The target is the peptidoglycan-binding protein ArfA from the Burkholderia cepacia complex.

Target sequence: MLSERADHTYSQVSVTGFTDSVGSDDYNLALSKRRAESVAAYLKAHGLKTDSLTVTGRGKADPVASNATPEGRATNRRVEISLTR

Starting minibinder: QDYYFAFNDRVKLKKDKDGTLTIYIYFPDDDDDDDDELLRLAKKAIKAKEKLEKFLENIDDDDDDDKELLKIALIALKANLPDYIQDYLESKEQ

The predicted pose of the binder on its target:
């Protein structure tokens, strides 16, 4: 359960999913969106409050590590949650 | 103040100086069927939770934002785990 700080909530929350480069663009867009939606739903069920929630799948866009190595691909398979007041 | 805090291999936290909080959740390969590895990761998550709770005991109560960040990170950690691991973790949160 998220805390009930003085009624202060986040003004913006974005949940953005990413994949590695394996698979088609369309498959990875759908997968990344489902991952982000799953995380967003879980956060809301556990008390996240926000004025603006954005849930996005970016597929294999915006890699942060090399897709040529297993370690890099593991780093690219991620969801990023940004919380702004 | 910027800082990074890692619970395990699957969750990292970042707090920017402008107050923006970023949580990174990393996913395994789709065909990860090694149940012993998943259980090992779950046990690491429990130890990370214990480490975070001890870290919180050392933080001034004025740092309520850090406590909220840790709660959000723990919830996010559970969101990307299989149900049987989530059940295991919940049984240990008593």
């Amino acid at each position: 359960m998220l805390s009930e700080r003085a009624d202060h909530t986040y003004s913006q929350v974005s949940v953005t999913g990413f994949t590695d480069s394996v698979g088609s663009d369309d498959y990875n867009l759908a997968l990344s969106k489902r991952r982000a939606e799953s995380v967003a739903a879980y956060l809301k069920a556990h008390g996240l409050k926000t004025d603006s929630l954005t849930v996005t799948g970016r597929g294999k866009a915006d890699p942060v590590a090399s897709n040529a190595t297993p370690e890099g691909r593991a780093t690219n398979r991620r969801v990023e949650i940004s919380l702004t007041r | 103040q910027d800082y990074y805090f890692a619970f395990n291999d699957r969750v990292k936290l970042k707090k920017d100086k402008d107050g923006t909080l970023t949580i990174y959740i990393y996913f395994p390969d789709d065909d990860d069927d090694d149940d012993d590895e998943l259980l090992r990761l779950a046990k690491k998550a429990i130890k990370a939770k214990e480490k975070l709770e001890k870290f919180l005991e050392n933080i001034d109560d004025d740092d309520d934002d850090d406590k909220e960040l840790l709660k959000i990170a723990l919830i996010a950690l559970k969101a990307n785990l299989p149900d049987y691991i989530q059940d295991y973790l919940e049984s240990k949160e008593q």

All structures and binding effects here come from computation, not measurement.

Round 1. Does binding rise after the binder mutations Ile25Leu/Phe27Tyr/Glu68His?

Prediction: Yes, it rises, and this becomes the working design. Leu25, on the binder's third strand, keeps its backbone hydrogen bond to target Val79 and adds hydrophobic packing against Val39 and Ile81. In the following loop, Tyr27 lies against target Arg35, Arg77, Arg78 and Val79, as phenylalanine did. On the second helix, His68 settles onto target His8 and Tyr10, where glutamate made little contact. Better packing is the likely reason, though no single mutation can take the credit.

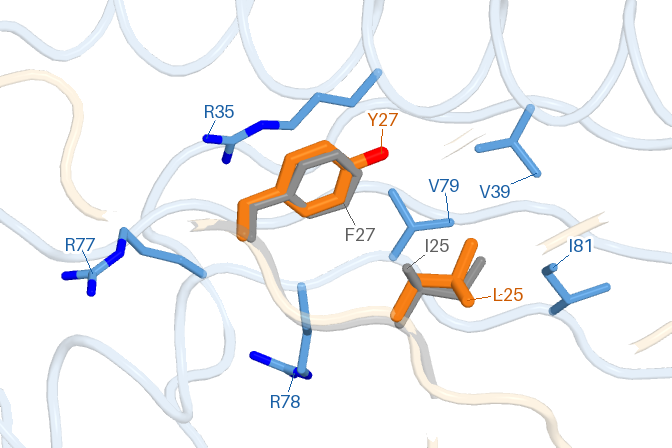
Phe27Tyr and Ile25Leu beside target Arg35, Val39, Arg77, Val79 and Ile81, with old side chains gray, new ones orange and target residues blue. Each close-up shows one of several predicted models, with close polar atoms joined by dashes; only those that persist from model to model count as bonds in the text.

Round 2. What would you expect Asp64Pro/Asp83Glu to do to binding, if anything?

Prediction: Probably nothing. Proline removes a loop charge near the like-charged target Asp7 but forms no lasting contact. Position 83, on the second helix, stays free of the target with either acid. The working design stands.

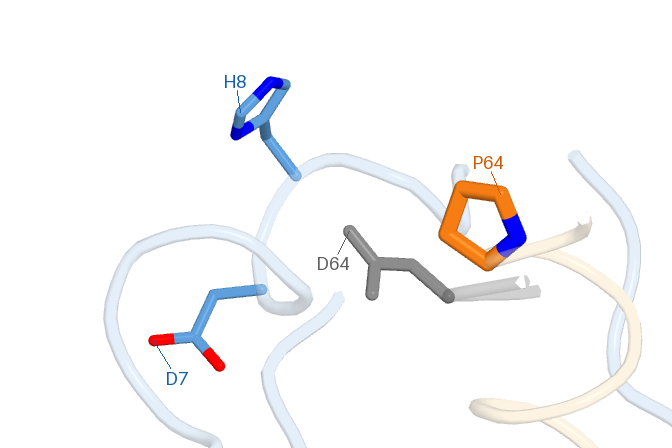
Asp64Pro near target Asp7 and His8.

Round 3. Is Tyr24Glu/Leu25Lys/Pro28Asp deleterious to binding?

Prediction: Yes, severely, and the binder can no longer be placed reliably. Tyr24 had rested on target Glu80, Leu25 on Val39 and Ile81, and the backbone of Pro28 had bonded to Arg77. Forcing lysine's charge into a hydrophobic patch is a plausible cause, but it is not tested alone.

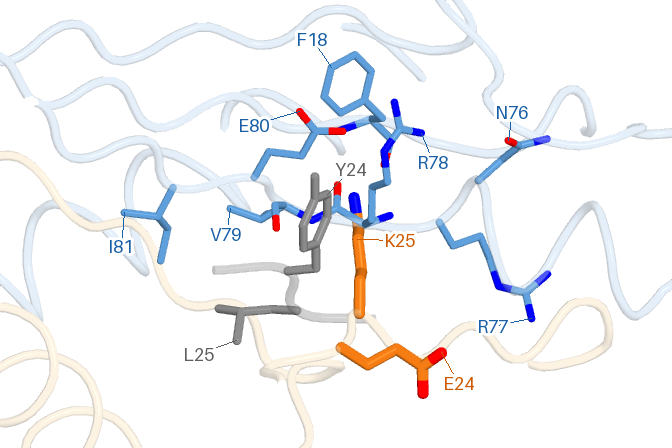
Leu25Lys and Tyr24Glu, laid onto the earlier pose, near target Val79, Glu80 and Ile81.

Round 4. What is the binding outcome of Leu21Ala/Ile75Val/Lys78Leu?

Prediction: An improvement, which we carry forward. On the strand, Ala21 gives up side-chain packing on target Leu83 but keeps the backbone bond. On the second helix, Val75 adds target Leu2 and Leu43 to isoleucine's contacts with Tyr42 and His46, while Leu78 packs against Tyr42, which lysine only brushed. This largely nonpolar face seems to welcome close hydrophobic packing.

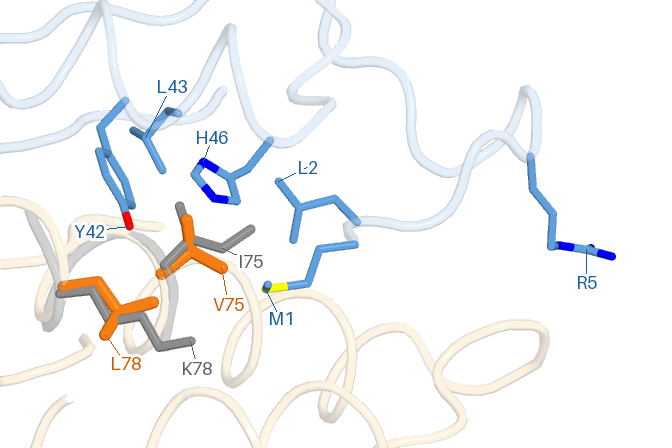
Ile75Val and Lys78Leu with target Leu2, Tyr42, Leu43 and His46.

Round 5. Consider Gly19Leu/Ala21Pro. Does it raise, lower or preserve binding?

Prediction: It lowers it. Gly19 grazed target Leu83 and Arg85, and leucine finds no steady partner. Pro21 keeps a backbone bond to target Leu83, while binder Asp30 loses its hydrogen bond to the target's Tyr27. Replacing flexible glycine and adding rigid proline may strain the strand.

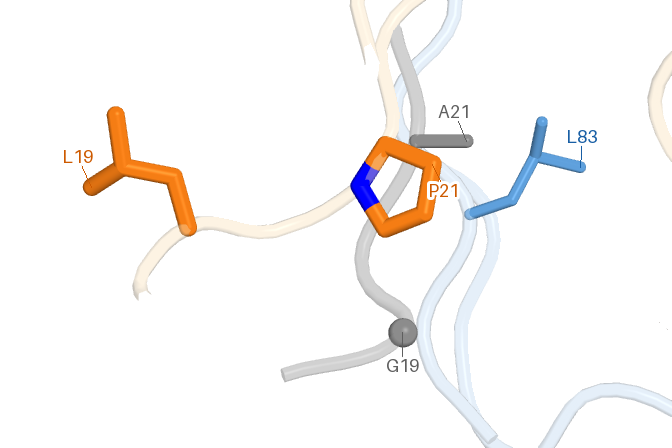
Ala21Pro and Gly19Leu near target Leu83.

Round 6. Does binding rise after Gly19Leu/Tyr24Met/Glu90Phe?

Prediction: No, it falls sharply. Yet Leu19 now packs on target Arg85, Met24 stays on Glu80, and Phe90, on the second helix, newly reaches His46. Binder Asp30 again loses its bond, but the contacts do not explain so large a drop.

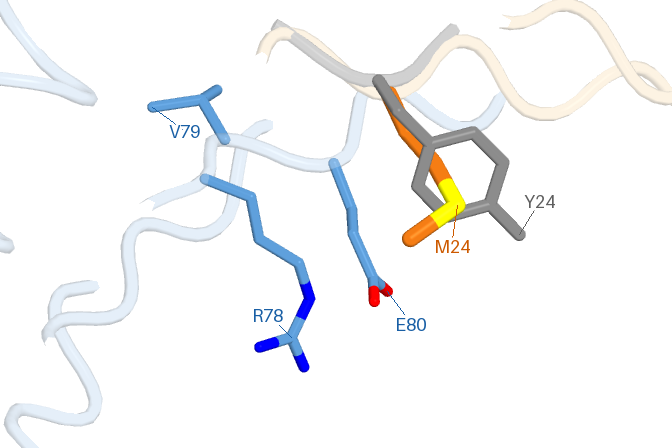
Tyr24Met beside target Arg78, Val79 and Glu80.

Round 7. What would you expect from Gly19Phe/Tyr27Asp/Leu56Met?

Prediction: Probably much weaker binding, with no dependable pose. Leu56, on the first helix, had touched target Met1. Binder Tyr27 had spread its ring among the target's arginines, and aspartate, despite its complementary charge, cannot supply that surface. Position 19 also loses its glycine again, so the cause is uncertain.

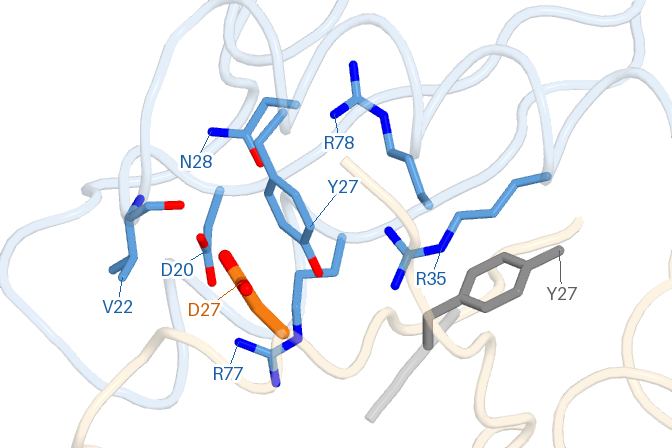
Tyr27Asp, laid onto the earlier pose, near target Arg35, Arg77 and Arg78.

Round 8. Is Leu25Gln/Lys71Asp deleterious to binding?

Prediction: No, it is about neutral, and is not kept. Gln25 holds the backbone bond to target Val79 but loses packing on Val39. On the second helix, Asp71 trades lysine's contacts with target Met1 and Leu2 for a salt bridge to Arg5. Gains and losses may cancel.

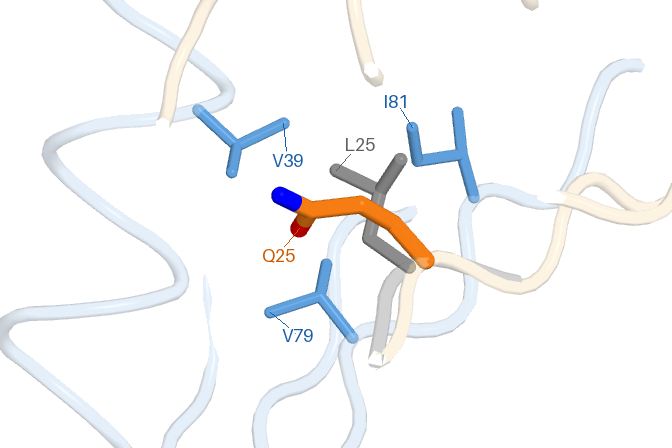
Leu25Gln with target Val39, Val79 and Ile81.

Round 9. What is the binding outcome of Thr20Asp/Pro82Asp?

Prediction: A large improvement, giving a new working design. Where threonine only skimmed the target's strand, binder Asp20 packs on Thr84 and hydrogen-bonds to the backbone of Arg85. Asp82 meets target Tyr42, which proline did not, and binder Lys49 gains a hydrogen bond to that tyrosine. Securing the strand's end and freeing the second helix of a proline could both contribute.

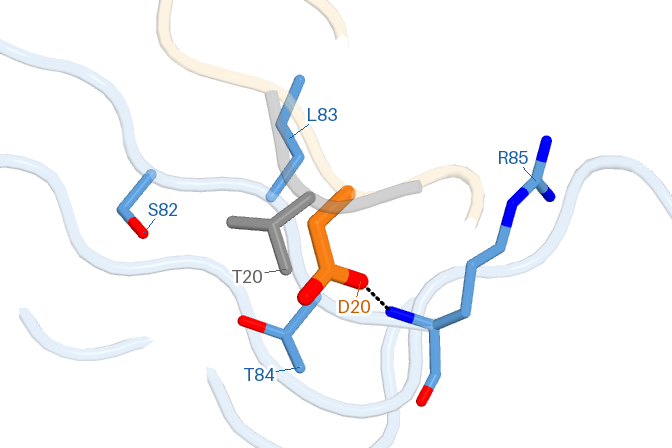
Thr20Asp beside target Ser82, Leu83, Thr84 and Arg85.

Round 10. Consider Asp20Glu/Leu25Val/Lys49Gly. Is binding raised, lowered or preserved?

Prediction: Lowered. The longer Glu20 still touches target Thr84 but misses the Arg85 backbone. The shorter Val25 no longer packs on target Val39 and Val79, and Gly49, on the first helix, has no side chain to offer Tyr42. Each mutation removes a contact, so any of them could matter.

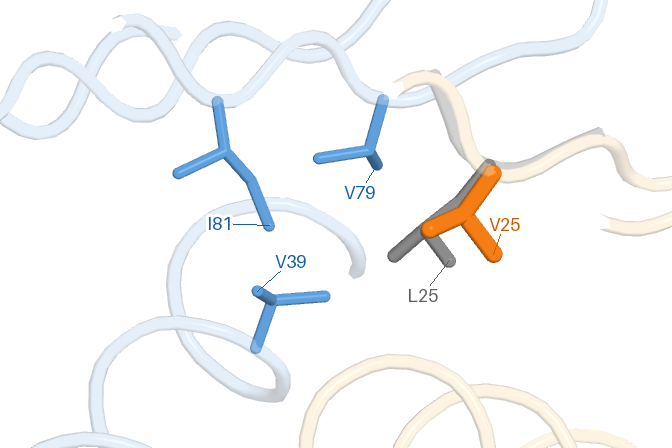
Leu25Val with target Val39, Val79 and Ile81.

Round 11. Does binding rise after Pro28Tyr/Ala45Leu/Ala79Ser?

Prediction: No, it falls. Tyr28 loses the loop's backbone bond from this position to target Arg77, and first-helix position 45 remains off the interface. On the second helix, Ser79 adds hydrogen bonds to target Ser38 and Val39, where alanine merely packed. These may be outweighed by the loosened loop and binder Lys49's lost bond to target Tyr42.

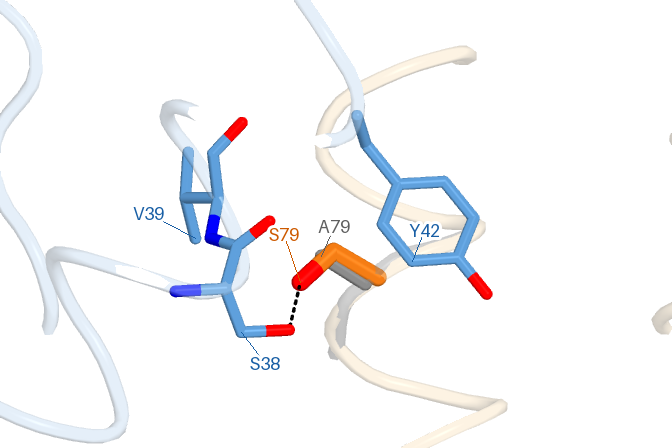
Ala79Ser against target Ser38, Val39 and Tyr42.

Round 12. What would you expect Tyr24Arg/Tyr26His/Lys49Trp to do?

Prediction: Probably nothing, so the working design stays. Arg24 forms a salt bridge with target Glu80 but also approaches the positive Arg78. His26, on the same strand, loses tyrosine's packing on target Arg78 and gains a bond to the Thr75 backbone. Trp49 packs on and bonds to target Tyr42, as lysine did. These look like even trades.

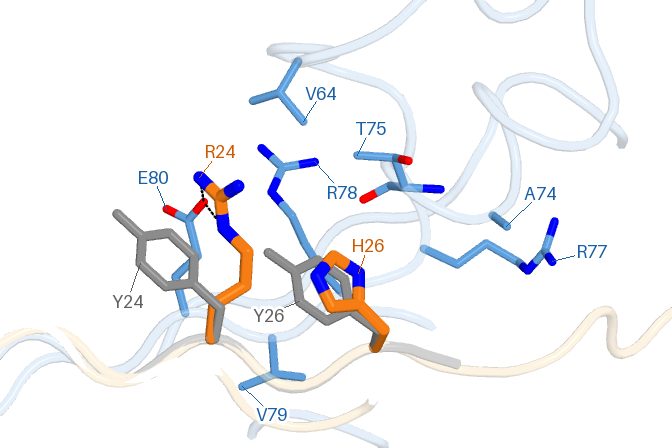
Tyr26His and Tyr24Arg near target Thr75, Arg78 and Glu80.

Round 13. Is Ile23Trp/Val75Pro/Asp87Gln deleterious to binding?

Prediction: Yes, strongly, and the binder shifts position. On the strand, bulky Trp23 keeps target Ile81 but loses Leu83. Pro75 loses target Leu43 and His46, and Gln87 gives up a salt bridge to Arg34. Crowding at position 23 and a proline within the second helix could each disturb the fit.

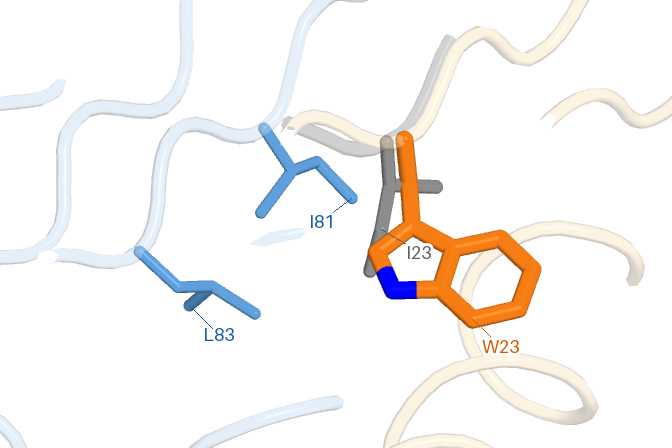
Ile23Trp with target Ile81 and Leu83.

Round 14. What is the binding outcome of Ile23Ala/Ala79Gly?

Prediction: No meaningful shift, and we leave it behind. Ala23 loses target Leu83 but keeps its packing and backbone bond with Ile81. Gly79 only brushes target Ser38, Val39 and Tyr42. Both positions apparently tolerate shrinking, so losing the Leu83 contact is unlikely to explain the previous round.

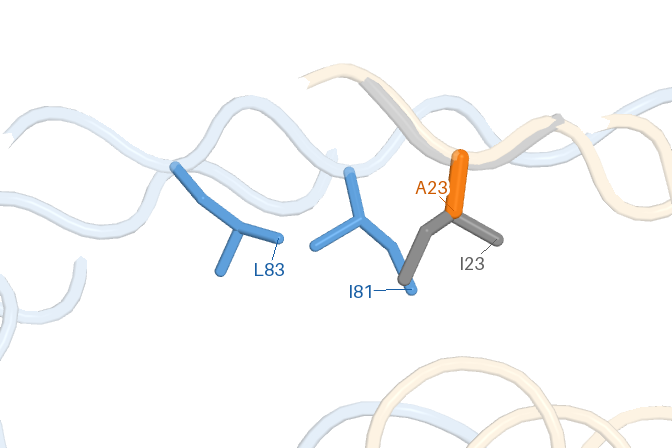
Ile23Ala with target Ile81 and Leu83.

Round 15. Consider Tyr27Leu/Asp30Asn/Ala79Leu. Does it raise, lower or preserve binding?

Prediction: It lowers it greatly. Leu27 still meets the target's arginines but loses Val79 and part of the hydrogen bonding to Arg77. In the same loop, Asn30 leaves target Arg77, where aspartate had packed. Leu79 touches the same residues as alanine, with more bulk to fit. Both the missing ring and crowding are plausible causes.

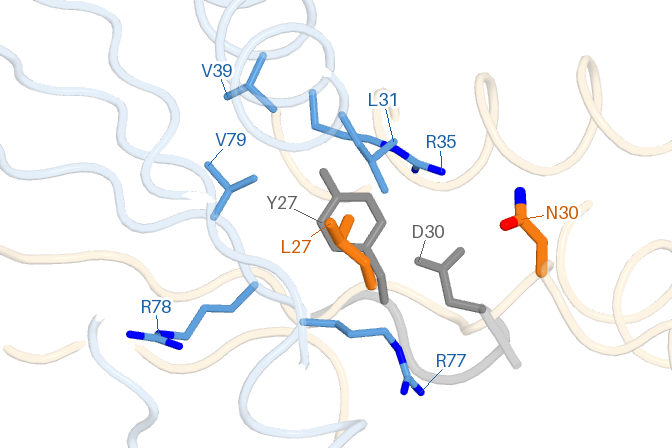
Tyr27Leu and Asp30Asn near target Arg35, Arg77, Arg78 and Val79.

Round 16. Does binding rise after Tyr24Arg/Tyr27Val/Asp83Gln?

Prediction: No, it falls. Arg24 repeats its contacts from neutral round 12, which points toward the other mutations. Val27, like leucine, loses target Val79 and some bonding to Arg77. Gln83 exchanges the salt bridges that aspartate now makes with target Arg34 and Arg35 for a hydrogen bond to Ser38, probably a poorer use of this positive patch.

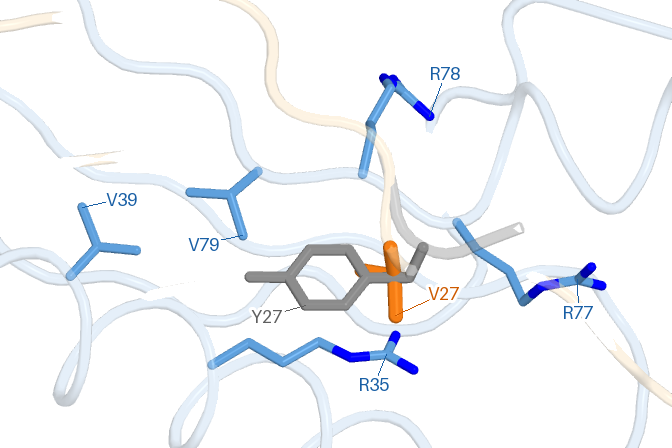
Tyr27Val with target Arg35, Arg77, Arg78 and Val79.

Round 17. What would you expect from Asp31Glu/Leu69Glu/Ala79Glu?

Prediction: Probably far weaker binding, with the binder displaced. Glu31, in the loop, loses a salt bridge to target Arg77, while Glu69, on the second helix, gains one to Arg85. Glu79 keeps target Tyr42 but loses Ser38 and Val39. A long, charged side chain may not fit where the helices meet so closely.

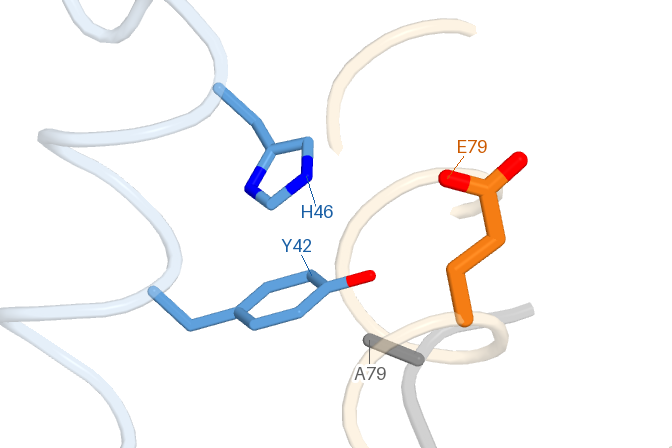
Ala79Glu near target Tyr42 and His46, with the old binder laid onto the new pose.

Round 18. Is Tyr24Asp/Asp62Ala deleterious to binding?

Prediction: No, it is roughly neutral, and the working design is unchanged. Asp24 replaces packing on target Glu80 with an encounter between like charges. In the loop before the second helix, Ala62 loses a hydrogen bond to target Ser3 but keeps its backbone bond to Arg5. Neither original side chain seems essential.

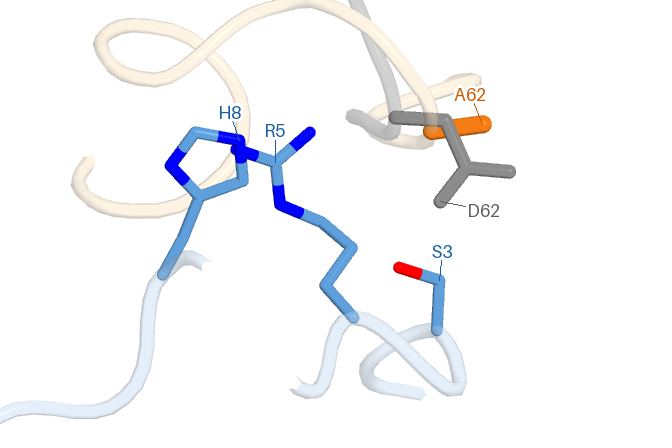
Asp62Ala near target Ser3, Arg5 and His8.

Round 19. What is the binding outcome of Ala79Ser/Asp83Glu?

Prediction: An improvement, and it is kept. Ser79 preserves alanine's packing and hydrogen-bonds to target Ser38 and the Val39 backbone. Glu83 loses target Arg34 but keeps the salt bridge and packing with Arg35. A small hydroxyl seems to suit this close contact, which would put round 11's decline down to the accompanying mutations, though serine is never tested alone.

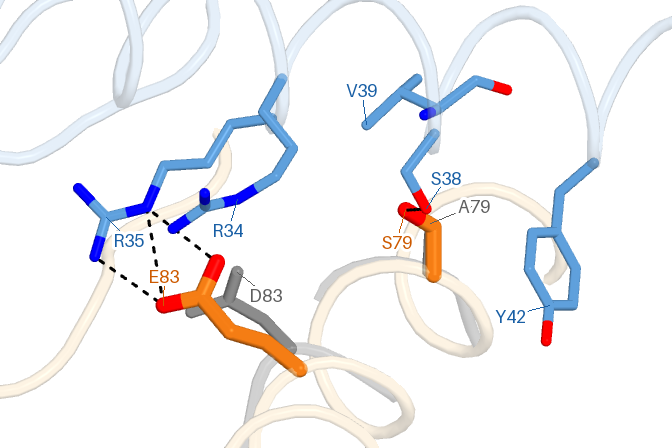
Ala79Ser and Asp83Glu with target Arg34, Arg35, Ser38, Val39 and Tyr42.

This last design is the best overall, combining rounds 1, 4, 9 and 19, and is predicted to bind far better than the start.

Final minibinder: QDYYFAFNDRVKLKKDKDGDATIYLYYPDDDDDDDDELLRLAKKAIKAKEKLEKFLENIDDDDDDDKHLLKIALVALLSNLDEYIQDYLESKEQ

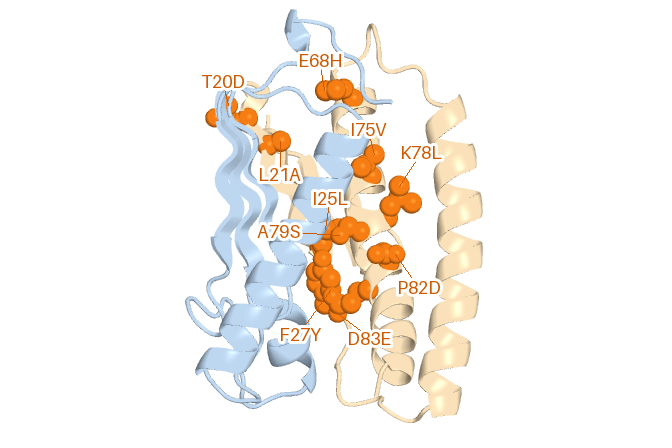
The whole final complex, with the target pale blue, the binder pale orange and side chains that differ from the start as orange spheres.

So what does this target want? The predictions favor a binder strand whose backbone, at positions 21, 23 and 25, pairs with target Leu83, Ile81 and Val79. They favor aspartate at 20 to reach the target's Arg85 backbone, leucine at 25, and an aromatic ring at 27 among the target's arginines, followed by Pro28. Position 24 accepts either charge, and 23 can shrink.

On the second helix, they favor histidine at 68 against target His8, and nonpolar side chains at 75 and 78 against target Tyr42 and its neighbors. Position 79 should be small, with serine in the best design, while aspartate suits 82 and an acid at 83 faces target Arg35. From the first helix, position 49 should offer target Tyr42 a hydrogen bond.

The mutations to avoid, bearing in mind that each was tried in combination, are bulk at 19, 23 or 79, proline at 21 or 75, lysine at 25, and loss of the ring at 27.